# Side-chain swaps in a nanobody against a GIY-YIG domain-containing protein

The target is a GIY-YIG domain-containing protein from Pseudomonadota.

Target sequence: MSWYLYLLECRGGSLYTGISNNVEKRYAAHVAGKGARYTRSFPPERIALVLEFADKGEALRAELAVKAMSAAQKRAWLAAQAISPANQSAQ

Starting nanobody, numbered sequentially rather than by an antibody scheme: DVQLVESGGGLVQPGGSLRLSCAASGFTSSLEYMGWFRQAPGKEREFIGAINVDSGSTFYAVSVKGRFTISRDNSKNTLYLQMNSLRPEDTAVYYCAAAEKFPLFESGYAYWGQGTLVTVSS

Folding the sequences together gives this model.
């Protein structure tokens, strides 16, 4: 079973980080205001990045690492990965 | 010290396959991850995927999902990137890299190879 790290670009320009085994379903929940308190207040506007992990433990490590990054670091990372259209789409 | 040397690049037609190798020497127990990046002309260096050298667990950018596979031969200290269903947009210089800590972006990799060119002609 694959796990995914995903980053959402939210209203106001902030970034939300999560993991899921079903990014499409999880993104739909965020859009509907049922995903998290933060994304209820700042609705997601797009999926900015997705990484696929074979192991949930590695996905959790990735989530922790991303949450420790500054906003500037996250944006530099997204710019480096944003060339690929698949990184901007839900699975 | 750690040295990484890529090989296996070349010219391939769309839909083709190619396997890249990365021979590692000086590999130490402090290294936890090895991975692949690529850089197309005029673009930023893009993360492709990585492997945890101890567990063998892999992770990939979704752009290569189902087409690229990372594997490692521990007995030869060699990392592989199997590329299938190649497309013109896969044309790039491919780099092998190694990291001591969880590596989400290129600054997390301490060691880099020289790169090997893959050209997918349309």
């Amino acid at each position: 079973m694959s796990w995914y790290l995903y980053l959402l670009e939210c209203r106001g320009g902030s970034l939300y980080t999560g993991i899921s085994n079903n990014v499409e379903k999880r993104y739909a929940a965020h859009v509907a205001g049922k995903g998290a308190r933060y994304t209820r207040s700042f609705p997601p506007e797009r999926i900015a990045l997705v990484l696929e992990f074979a192991d949930k433990g590695e996905a959790l490590r990735a989530e922790l690492a991303v949450k420790a990054m500054s906003a500037a670091q996250k944006r530099a990372w997204l710019a480096a990965q944003a060339i690929s259209p698949a990184n901007q789409s839900a699975q | 010290d750690v040295q990484l040397v890529e090989s296996g690049g070349g010219l391939v037609q769309p839909g083709g396959s190619l396997r890249l190798s990365c021979a590692a020497s000086g590999f130490t127990s402090s290294l936890e991850y090895m991975g692949w990046f690529r850089q197309a002309p005029g673009k930023e260096r893009e993360f492709i995927g990585a492997i945890n050298v101890d567990s063998g667990s892999t992770f990939y950018a979704v752009s290569v999902k189902g087409r690229f596979t990372i594997s490692r031969d521990n007995s030869k200290n060699t990392l592989y990137l199997q590329m299938n269903s190649l497309r013109p947009e896969d044309t790039a210089v491919y780099y092998c890299a190694a990291a001591e800590k969880f590596p989400l972006f290129e600054s997390g990799y301490a060691y880099w190879g020289q790169g090997t060119l893959v050209t997918v002609s349309s």

All structures and binding outcomes here are computed predictions, not measurements.

## E32D

Consider E32D, in the binder's CDR1. Does it raise, lower or preserve predicted binding? It lowers it, so the starting design stays.

Binder Glu32 only grazes target Arg61. Aspartate keeps the negative charge but is one carbon shorter, which may put the arginine out of reach. The mutant has no reliable modelled pose in which to check this.

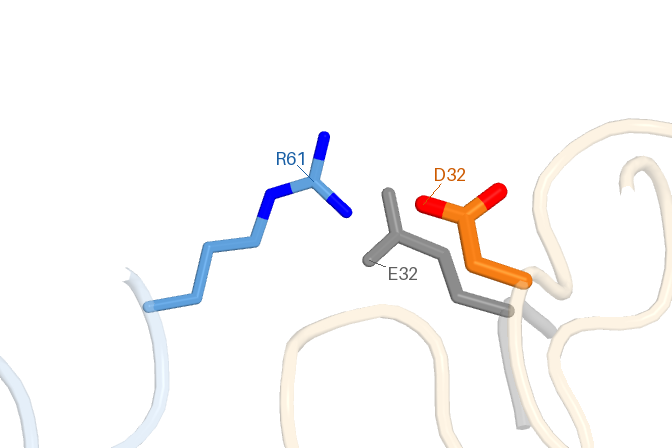
The E32D swap beside target Arg61, with the old side chain in gray, the new one in orange and the target in blue. Only one of the repeated predictions is pictured each time, with dashes for its possible hydrogen bonds; some don't hold up in repeat predictions, and the text doesn't count them.

## F105M+A110D

Would F105M+A110D be preferred over the starting design? Yes, it is predicted to bind better, and it becomes the best design so far.

In CDR3, Met105 rests against target Met69 and Trp77 just as phenylalanine does, and neighbouring Leu104 now reaches target Met69 too. Binder position 110 makes no lasting contact before or after. Flexible methionine may settle more easily on this nonpolar patch, but either swap could be responsible.

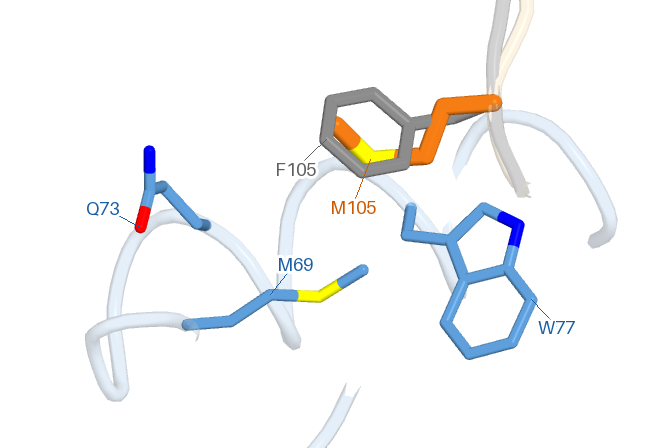
The F105M swap with target Met69, Gln73 and Trp77.

## F102W+M105N

If the binder carries F102W+M105N, does its predicted binding get stronger? No, it weakens sharply, and neither swap is kept.

Before the change, binder Phe102 lies against target Arg61 and Ala62, and binder Met105 against target Met69 and Trp77. The mutant cannot be placed with confidence. Tryptophan may crowd the target helix, polar asparagine may suit its nonpolar neighbours poorly, or both.

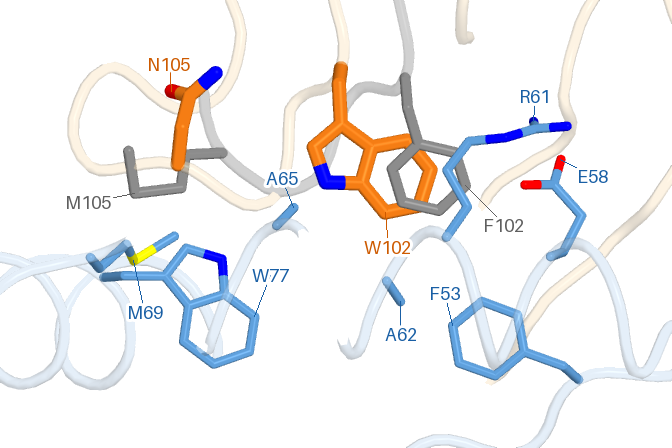
F102W+M105N with target residues including Arg61, Ala62, Met69 and Trp77.

## P103A

Should you expect P103A to boost binding? Yes, a boost is predicted, and the swap is carried forward.

Neither proline nor alanine at binder position 103 holds a steady contact, but the neighbours shift. Binder Phe102 gains target Ala65, while binder Leu104 trades target Ala65 and Met69 for Leu51, which binder Phe47 releases. Proline restricts the backbone, so removing it plausibly lets CDR3 seat its hydrophobic side chains more comfortably.

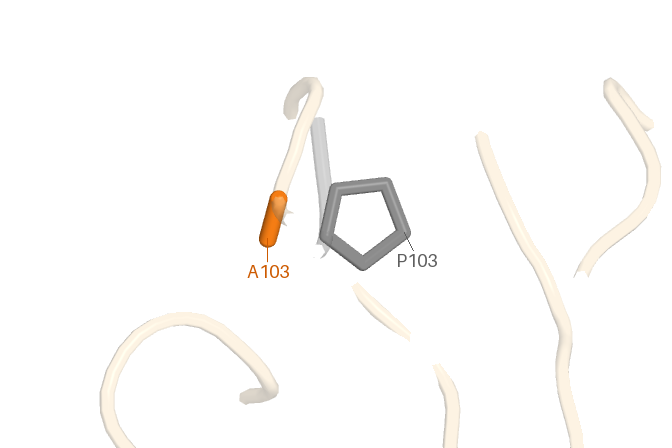
The P103A swap, with no target residue near enough to draw.

## Y33T+T58A

Does Y33T+T58A damage predicted binding? It does, and the best design so far is unchanged.

Binder Tyr33 hydrogen-bonds to target Glu58 and Arg61, whereas the short threonine has no lasting partner. In CDR2, Ala58 only brushes the target, losing the backbone hydrogen bond that Thr58 makes with target Ala54. The bonds from binder Asn52 to target Glu58 and binder Ser57 to target Asp55 also disappear. A polar network seems to loosen, though each swap's share is unknown.

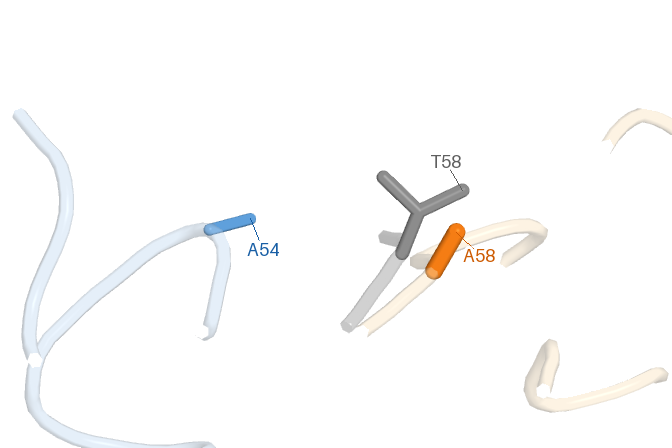
The T58A swap beside target Ala54.

## Y33W

Take Y33W by itself. Does predicted binding rise, fall or hold? It falls steeply, so Tyr33 stays.

No dependable pose emerges for this mutant. Tryptophan is aromatic like tyrosine, but it is bulkier and lacks the hydroxyl, which can both donate and accept hydrogen bonds. An aromatic ring alone appears insufficient for the oppositely charged target pair Glu58 and Arg61.

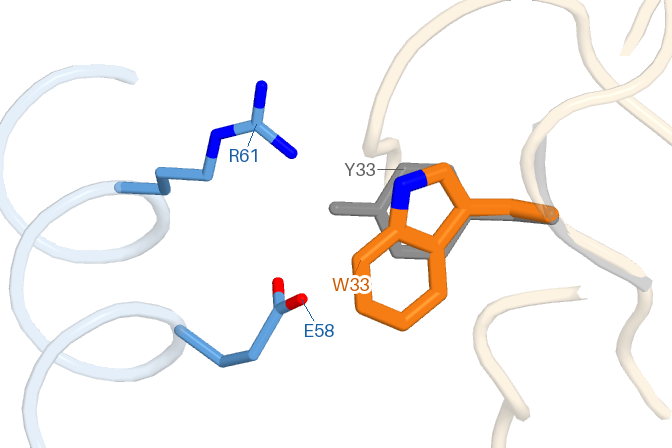
Y33W laid onto the earlier design's pose, with target Glu58 and Arg61.

## L104V

Would L104V be preferred over the best design so far? No, the two are predicted to bind about equally, and leucine is retained.

Binder Leu104 touches target Leu51, Ala62 and Trp77, while the shorter valine keeps only Trp77. Elsewhere, binder Phe47 regains target Leu51, binder Phe102 exchanges target Arg61 for Phe53, and binder Met105 reaches target Gln73. These adjustments may offset the smaller side chain.

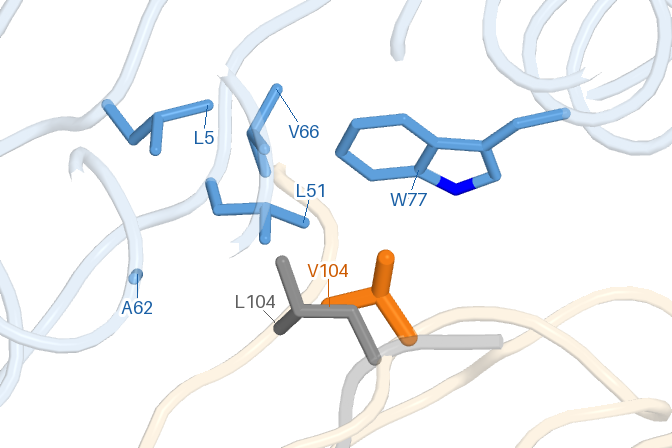
The L104V swap with target Leu5, Leu51, Ala62, Val66 and Trp77.

## F59I+F102E

With F59I+F102E, does modelled binding strengthen? No, it becomes much weaker, and the pair is dropped.

Binder Phe59 normally leans on target Phe53, and binder Phe102 covers target Arg61, Ala62 and Ala65. The mutant's placement is uncertain. Glutamate might seem a partner for the arginine, but burying a charge against the alanines is probably costly. Isoleucine, which branches close to the backbone, may add a penalty of its own.

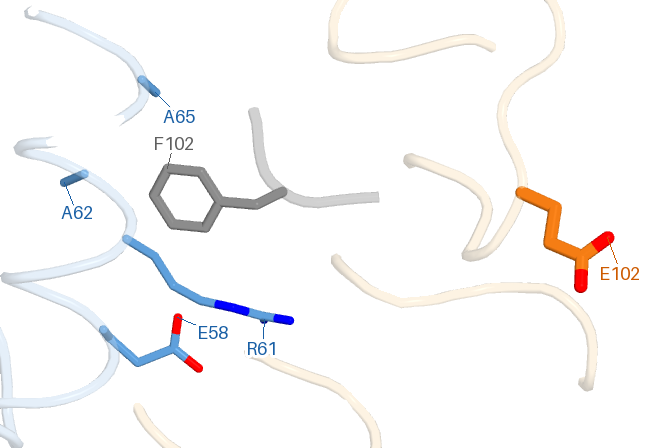
F102E laid onto the earlier design's pose, with target Glu58, Arg61, Ala62 and Ala65.

## F59L

Is F59L likely to boost binding? No, expect a large decline, which leaves Phe59 in place.

Leucine at this CDR2 position still touches target Phe53, so the contacts do not explain the drop. The shape of the side chain may matter here beyond its being hydrophobic.

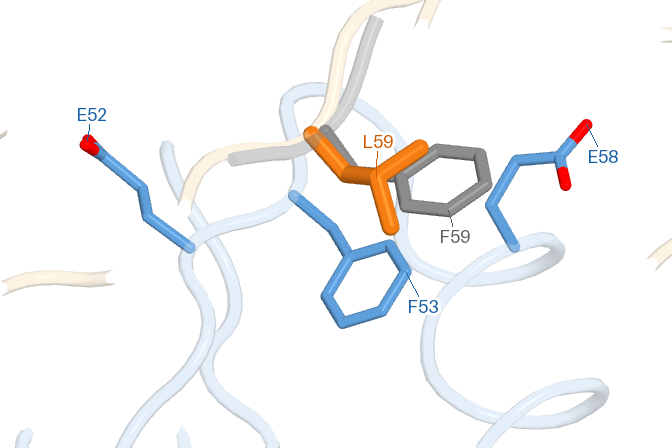
The F59L swap with target Glu52, Phe53 and Glu58.

## F59M+M105T

Does F59M+M105T harm predicted binding? It does not: the prediction improves, and this mutant becomes the best design so far.

Binder Met59 keeps the contact with target Phe53. Binder Thr105 stays on target Trp77 but lets go of Met69, and the backbone of binder Leu104 gains a hydrogen bond to that tryptophan. Unbranched methionine may fit where leucine cannot, or the smaller threonine may let CDR3 draw closer. Neither swap is tested alone, so the credit cannot be assigned.

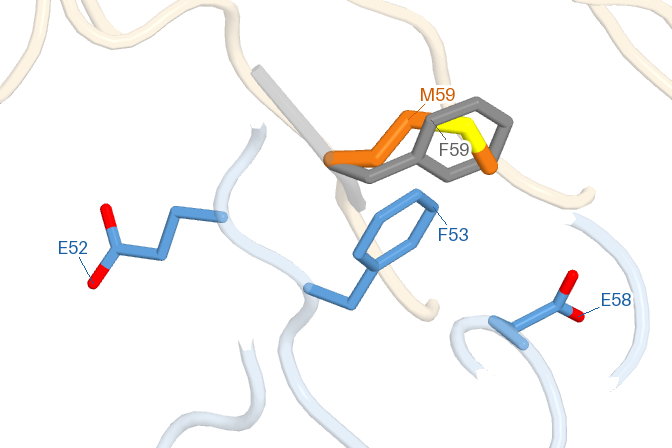
The F59M swap with target Glu52, Phe53 and Glu58.

## T58V+L104F

Consider T58V+L104F. Is predicted binding raised, lowered or preserved? It is lowered, and both swaps are set aside.

Binder Val58 keeps the backbone bond to target Ala54. Binder Phe104 adds target Ala65, Val66 and Met69 to leucine's partners, yet loses the backbone hydrogen bond to target Trp77, while binder Phe102 moves from target Ala65 to Phe53. The larger ring may displace the loop despite touching more surface, although valine could also contribute.

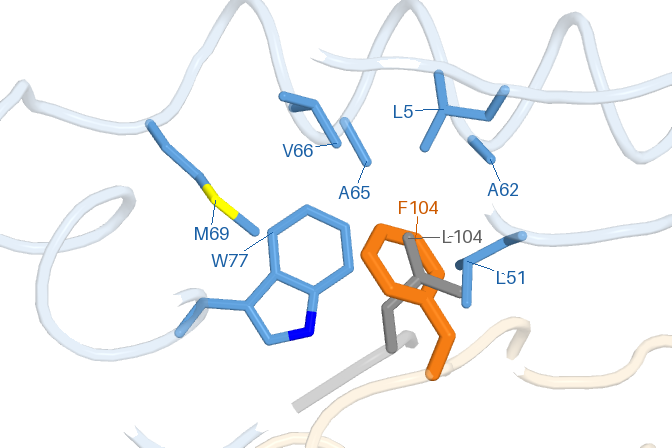
The L104F swap with target residues including Leu51, Ala62, Ala65, Val66, Met69 and Trp77.

## F102Y

Would F102Y be favored over the best design so far? No, predicted binding is about the same, so Phe102 remains.

Binder Tyr102 still lies on target Arg61 and Ala65, and it forms a hydrogen bond to the backbone of target Ala62. Meanwhile, binder Leu104 loses target Leu51 and its backbone bond to target Trp77. The gain and the losses may roughly cancel.

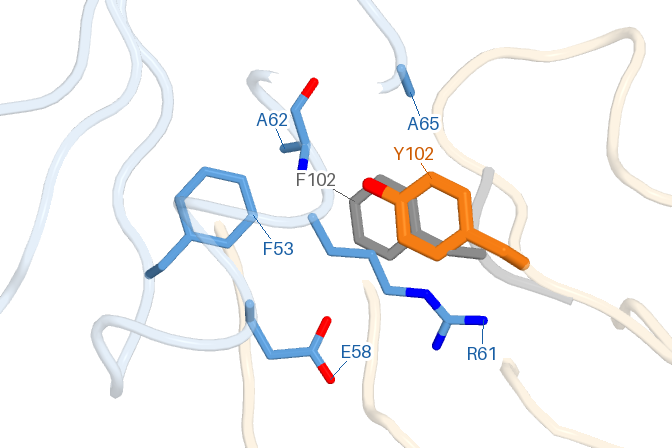
The F102Y swap with target Phe53, Glu58, Arg61, Ala62 and Ala65.

## Y33L+M59D

If the binder carries Y33L+M59D, is it expected to bind more tightly? No, it is predicted to bind far more weakly, and the swaps are discarded.

The modelled complex is too uncertain to read. Leucine cannot reproduce tyrosine's side-chain hydrogen bonds to target Glu58 and Arg61, and aspartate would put a charge where methionine meets target Phe53. Either could account for the loss.

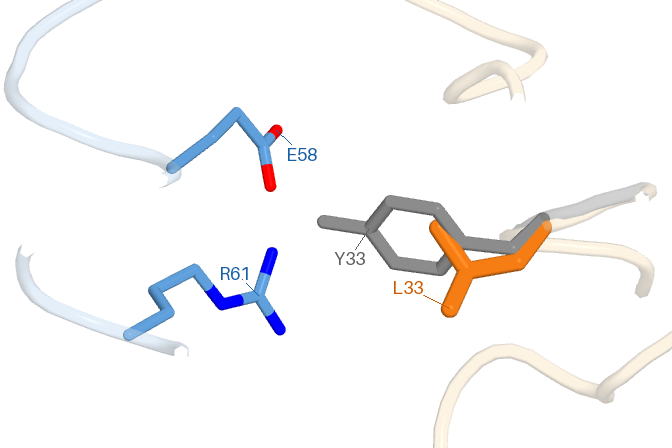
Y33L laid onto the earlier design's pose, with target Glu58 and Arg61.

## T58E+M59Y

Should you expect a gain from T58E+M59Y? No, a steep decline is predicted, and the best design so far stands.

The backbone bond to target Ala54 and the contact with target Phe53 both survive, leaving the result unexplained by contacts. Possibly the new glutamate is repelled by target Glu52 and Asp55, or tyrosine's hydroxyl fits poorly.

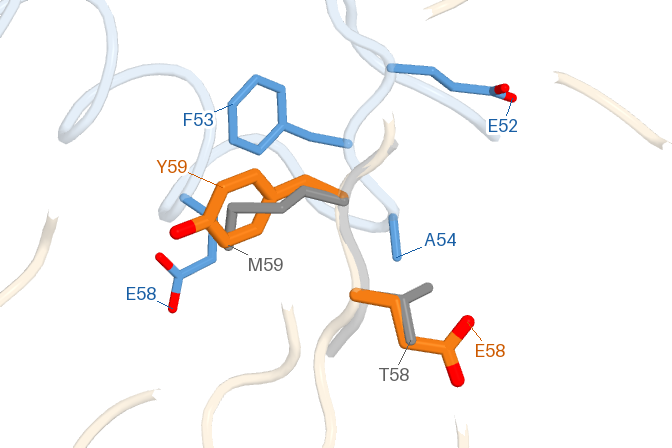
T58E+M59Y with target Glu52, Phe53, Ala54 and Glu58.

## Y33Q+N52L

Does Y33Q+N52L hurt modelled binding? It does, severely, so neither swap goes forward.

Binder Gln33 is polar but fails to hold tyrosine's partners. Binder Leu52 touches target Glu58 without the hydrogen bond that asparagine supplies, which probably leaves that charge poorly satisfied. Farther away, binder Leu104 loses target Leu51 and its backbone bond to target Trp77.

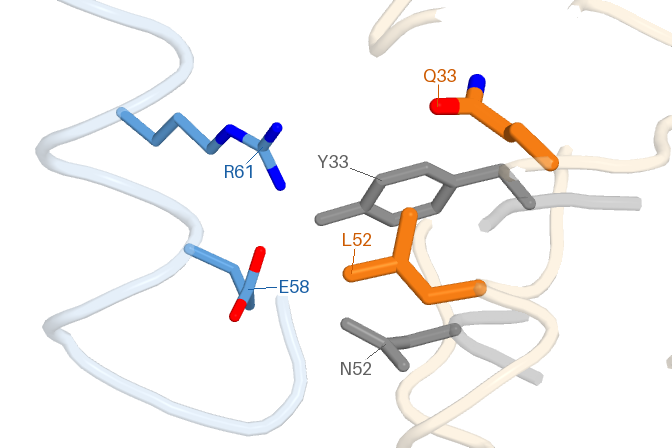
Y33Q+N52L with target Glu58 and Arg61.

## S57R+F102E

Now take S57R+F102E. Does predicted binding go up, go down or stay level? It goes far down, and the mutant is not kept.

Binder Ser57 hydrogen-bonds to target Asp55. Arginine could in principle pair with that aspartate, but there is no trustworthy pose to show it. Glutamate again removes the ring of binder Phe102 from the target helix, so the effect of arginine itself remains unknown.

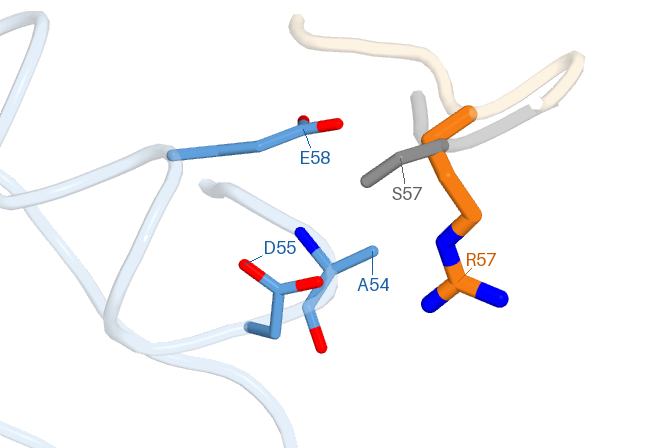
The S57R swap with target Ala54, Asp55 and Glu58.

## S57D+F102N

Would S57D+F102N be the better choice for engaging the target? No, the best design so far is predicted to bind much better, and it stays.

This mutant also lacks a convincing pose. Binder Asp57 would face the like charge of target Asp55, and small, polar Asn102 would probably cover target Arg61, Ala62 and Ala65 poorly. The two effects cannot be separated.

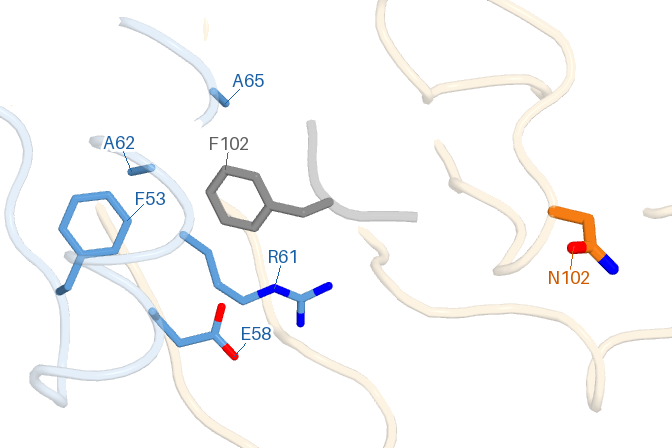
F102N laid onto the earlier design's pose, with target Phe53, Glu58, Arg61, Ala62 and Ala65.

## Y33I

With Y33I alone, does predicted binding get stronger? No, it weakens greatly, and tyrosine is kept.

Binder Ile33 has no stable contact with target Glu58 or Arg61, and the backbone bond from binder Leu104 to target Trp77 is lost as well. With no second swap involved, this supports the inference that position 33 needs tyrosine's combination of reach and hydrogen bonding.

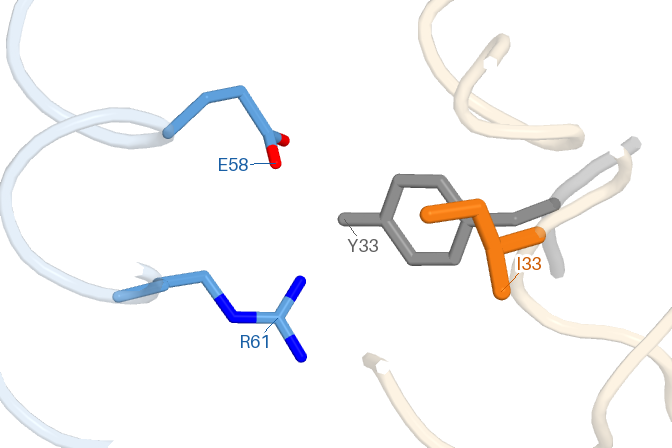
The Y33I swap with target Glu58 and Arg61.

## F59M+P103A+F105T+A110D

The best design overall carries F59M+P103A+F105T+A110D relative to the start. It is predicted to bind far better than the starting nanobody, and its interface is modelled with confidence.

Final sequence: DVQLVESGGGLVQPGGSLRLSCAASGFTSSLEYMGWFRQAPGKEREFIGAINVDSGSTMYAVSVKGRFTISRDNSKNTLYLQMNSLRPEDTAVYYCAAAEKFALTESGYDYWGQGTLVTVSS

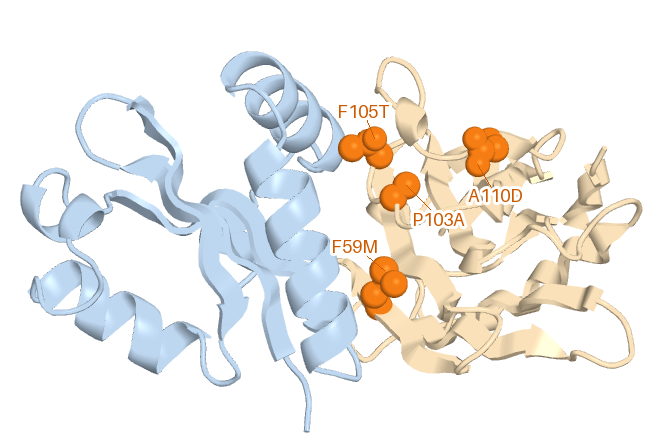
The whole final complex, with the target in pale blue, the binder in pale orange and the side chains that differ from the start as orange spheres.

## What the target wants from a binder

The predictions favor polar partners for the target's charged residues. Binder Tyr33 bonds to target Glu58 and Arg61, supported by binder Asn52 on the glutamate and a salt bridge from binder Glu32 to the arginine. Binder Ser57 bonds to target Asp55. Alongside them, the backbones of binder Thr58, Tyr60 and Val62 pair with those of target Ala54, Glu52 and Val50.

On the nonpolar surface, fit appears to count more than bulk. Binder position 102 favors phenylalanine or tyrosine against the target helix, and position 104 accepts leucine or valine beside target Trp77, with alanine preferred to proline between them. Binder Met59 on target Phe53 and binder Thr105 on target Trp77 are favored as a pair, while binder Asp110 has no demonstrated role of its own.

In the binder, the predictions argue most directly against replacing Tyr33, shortening Glu32 or putting leucine at position 59. They also disfavor tryptophan, glutamate or asparagine at 102 and phenylalanine at 104, though that evidence comes only from paired swaps.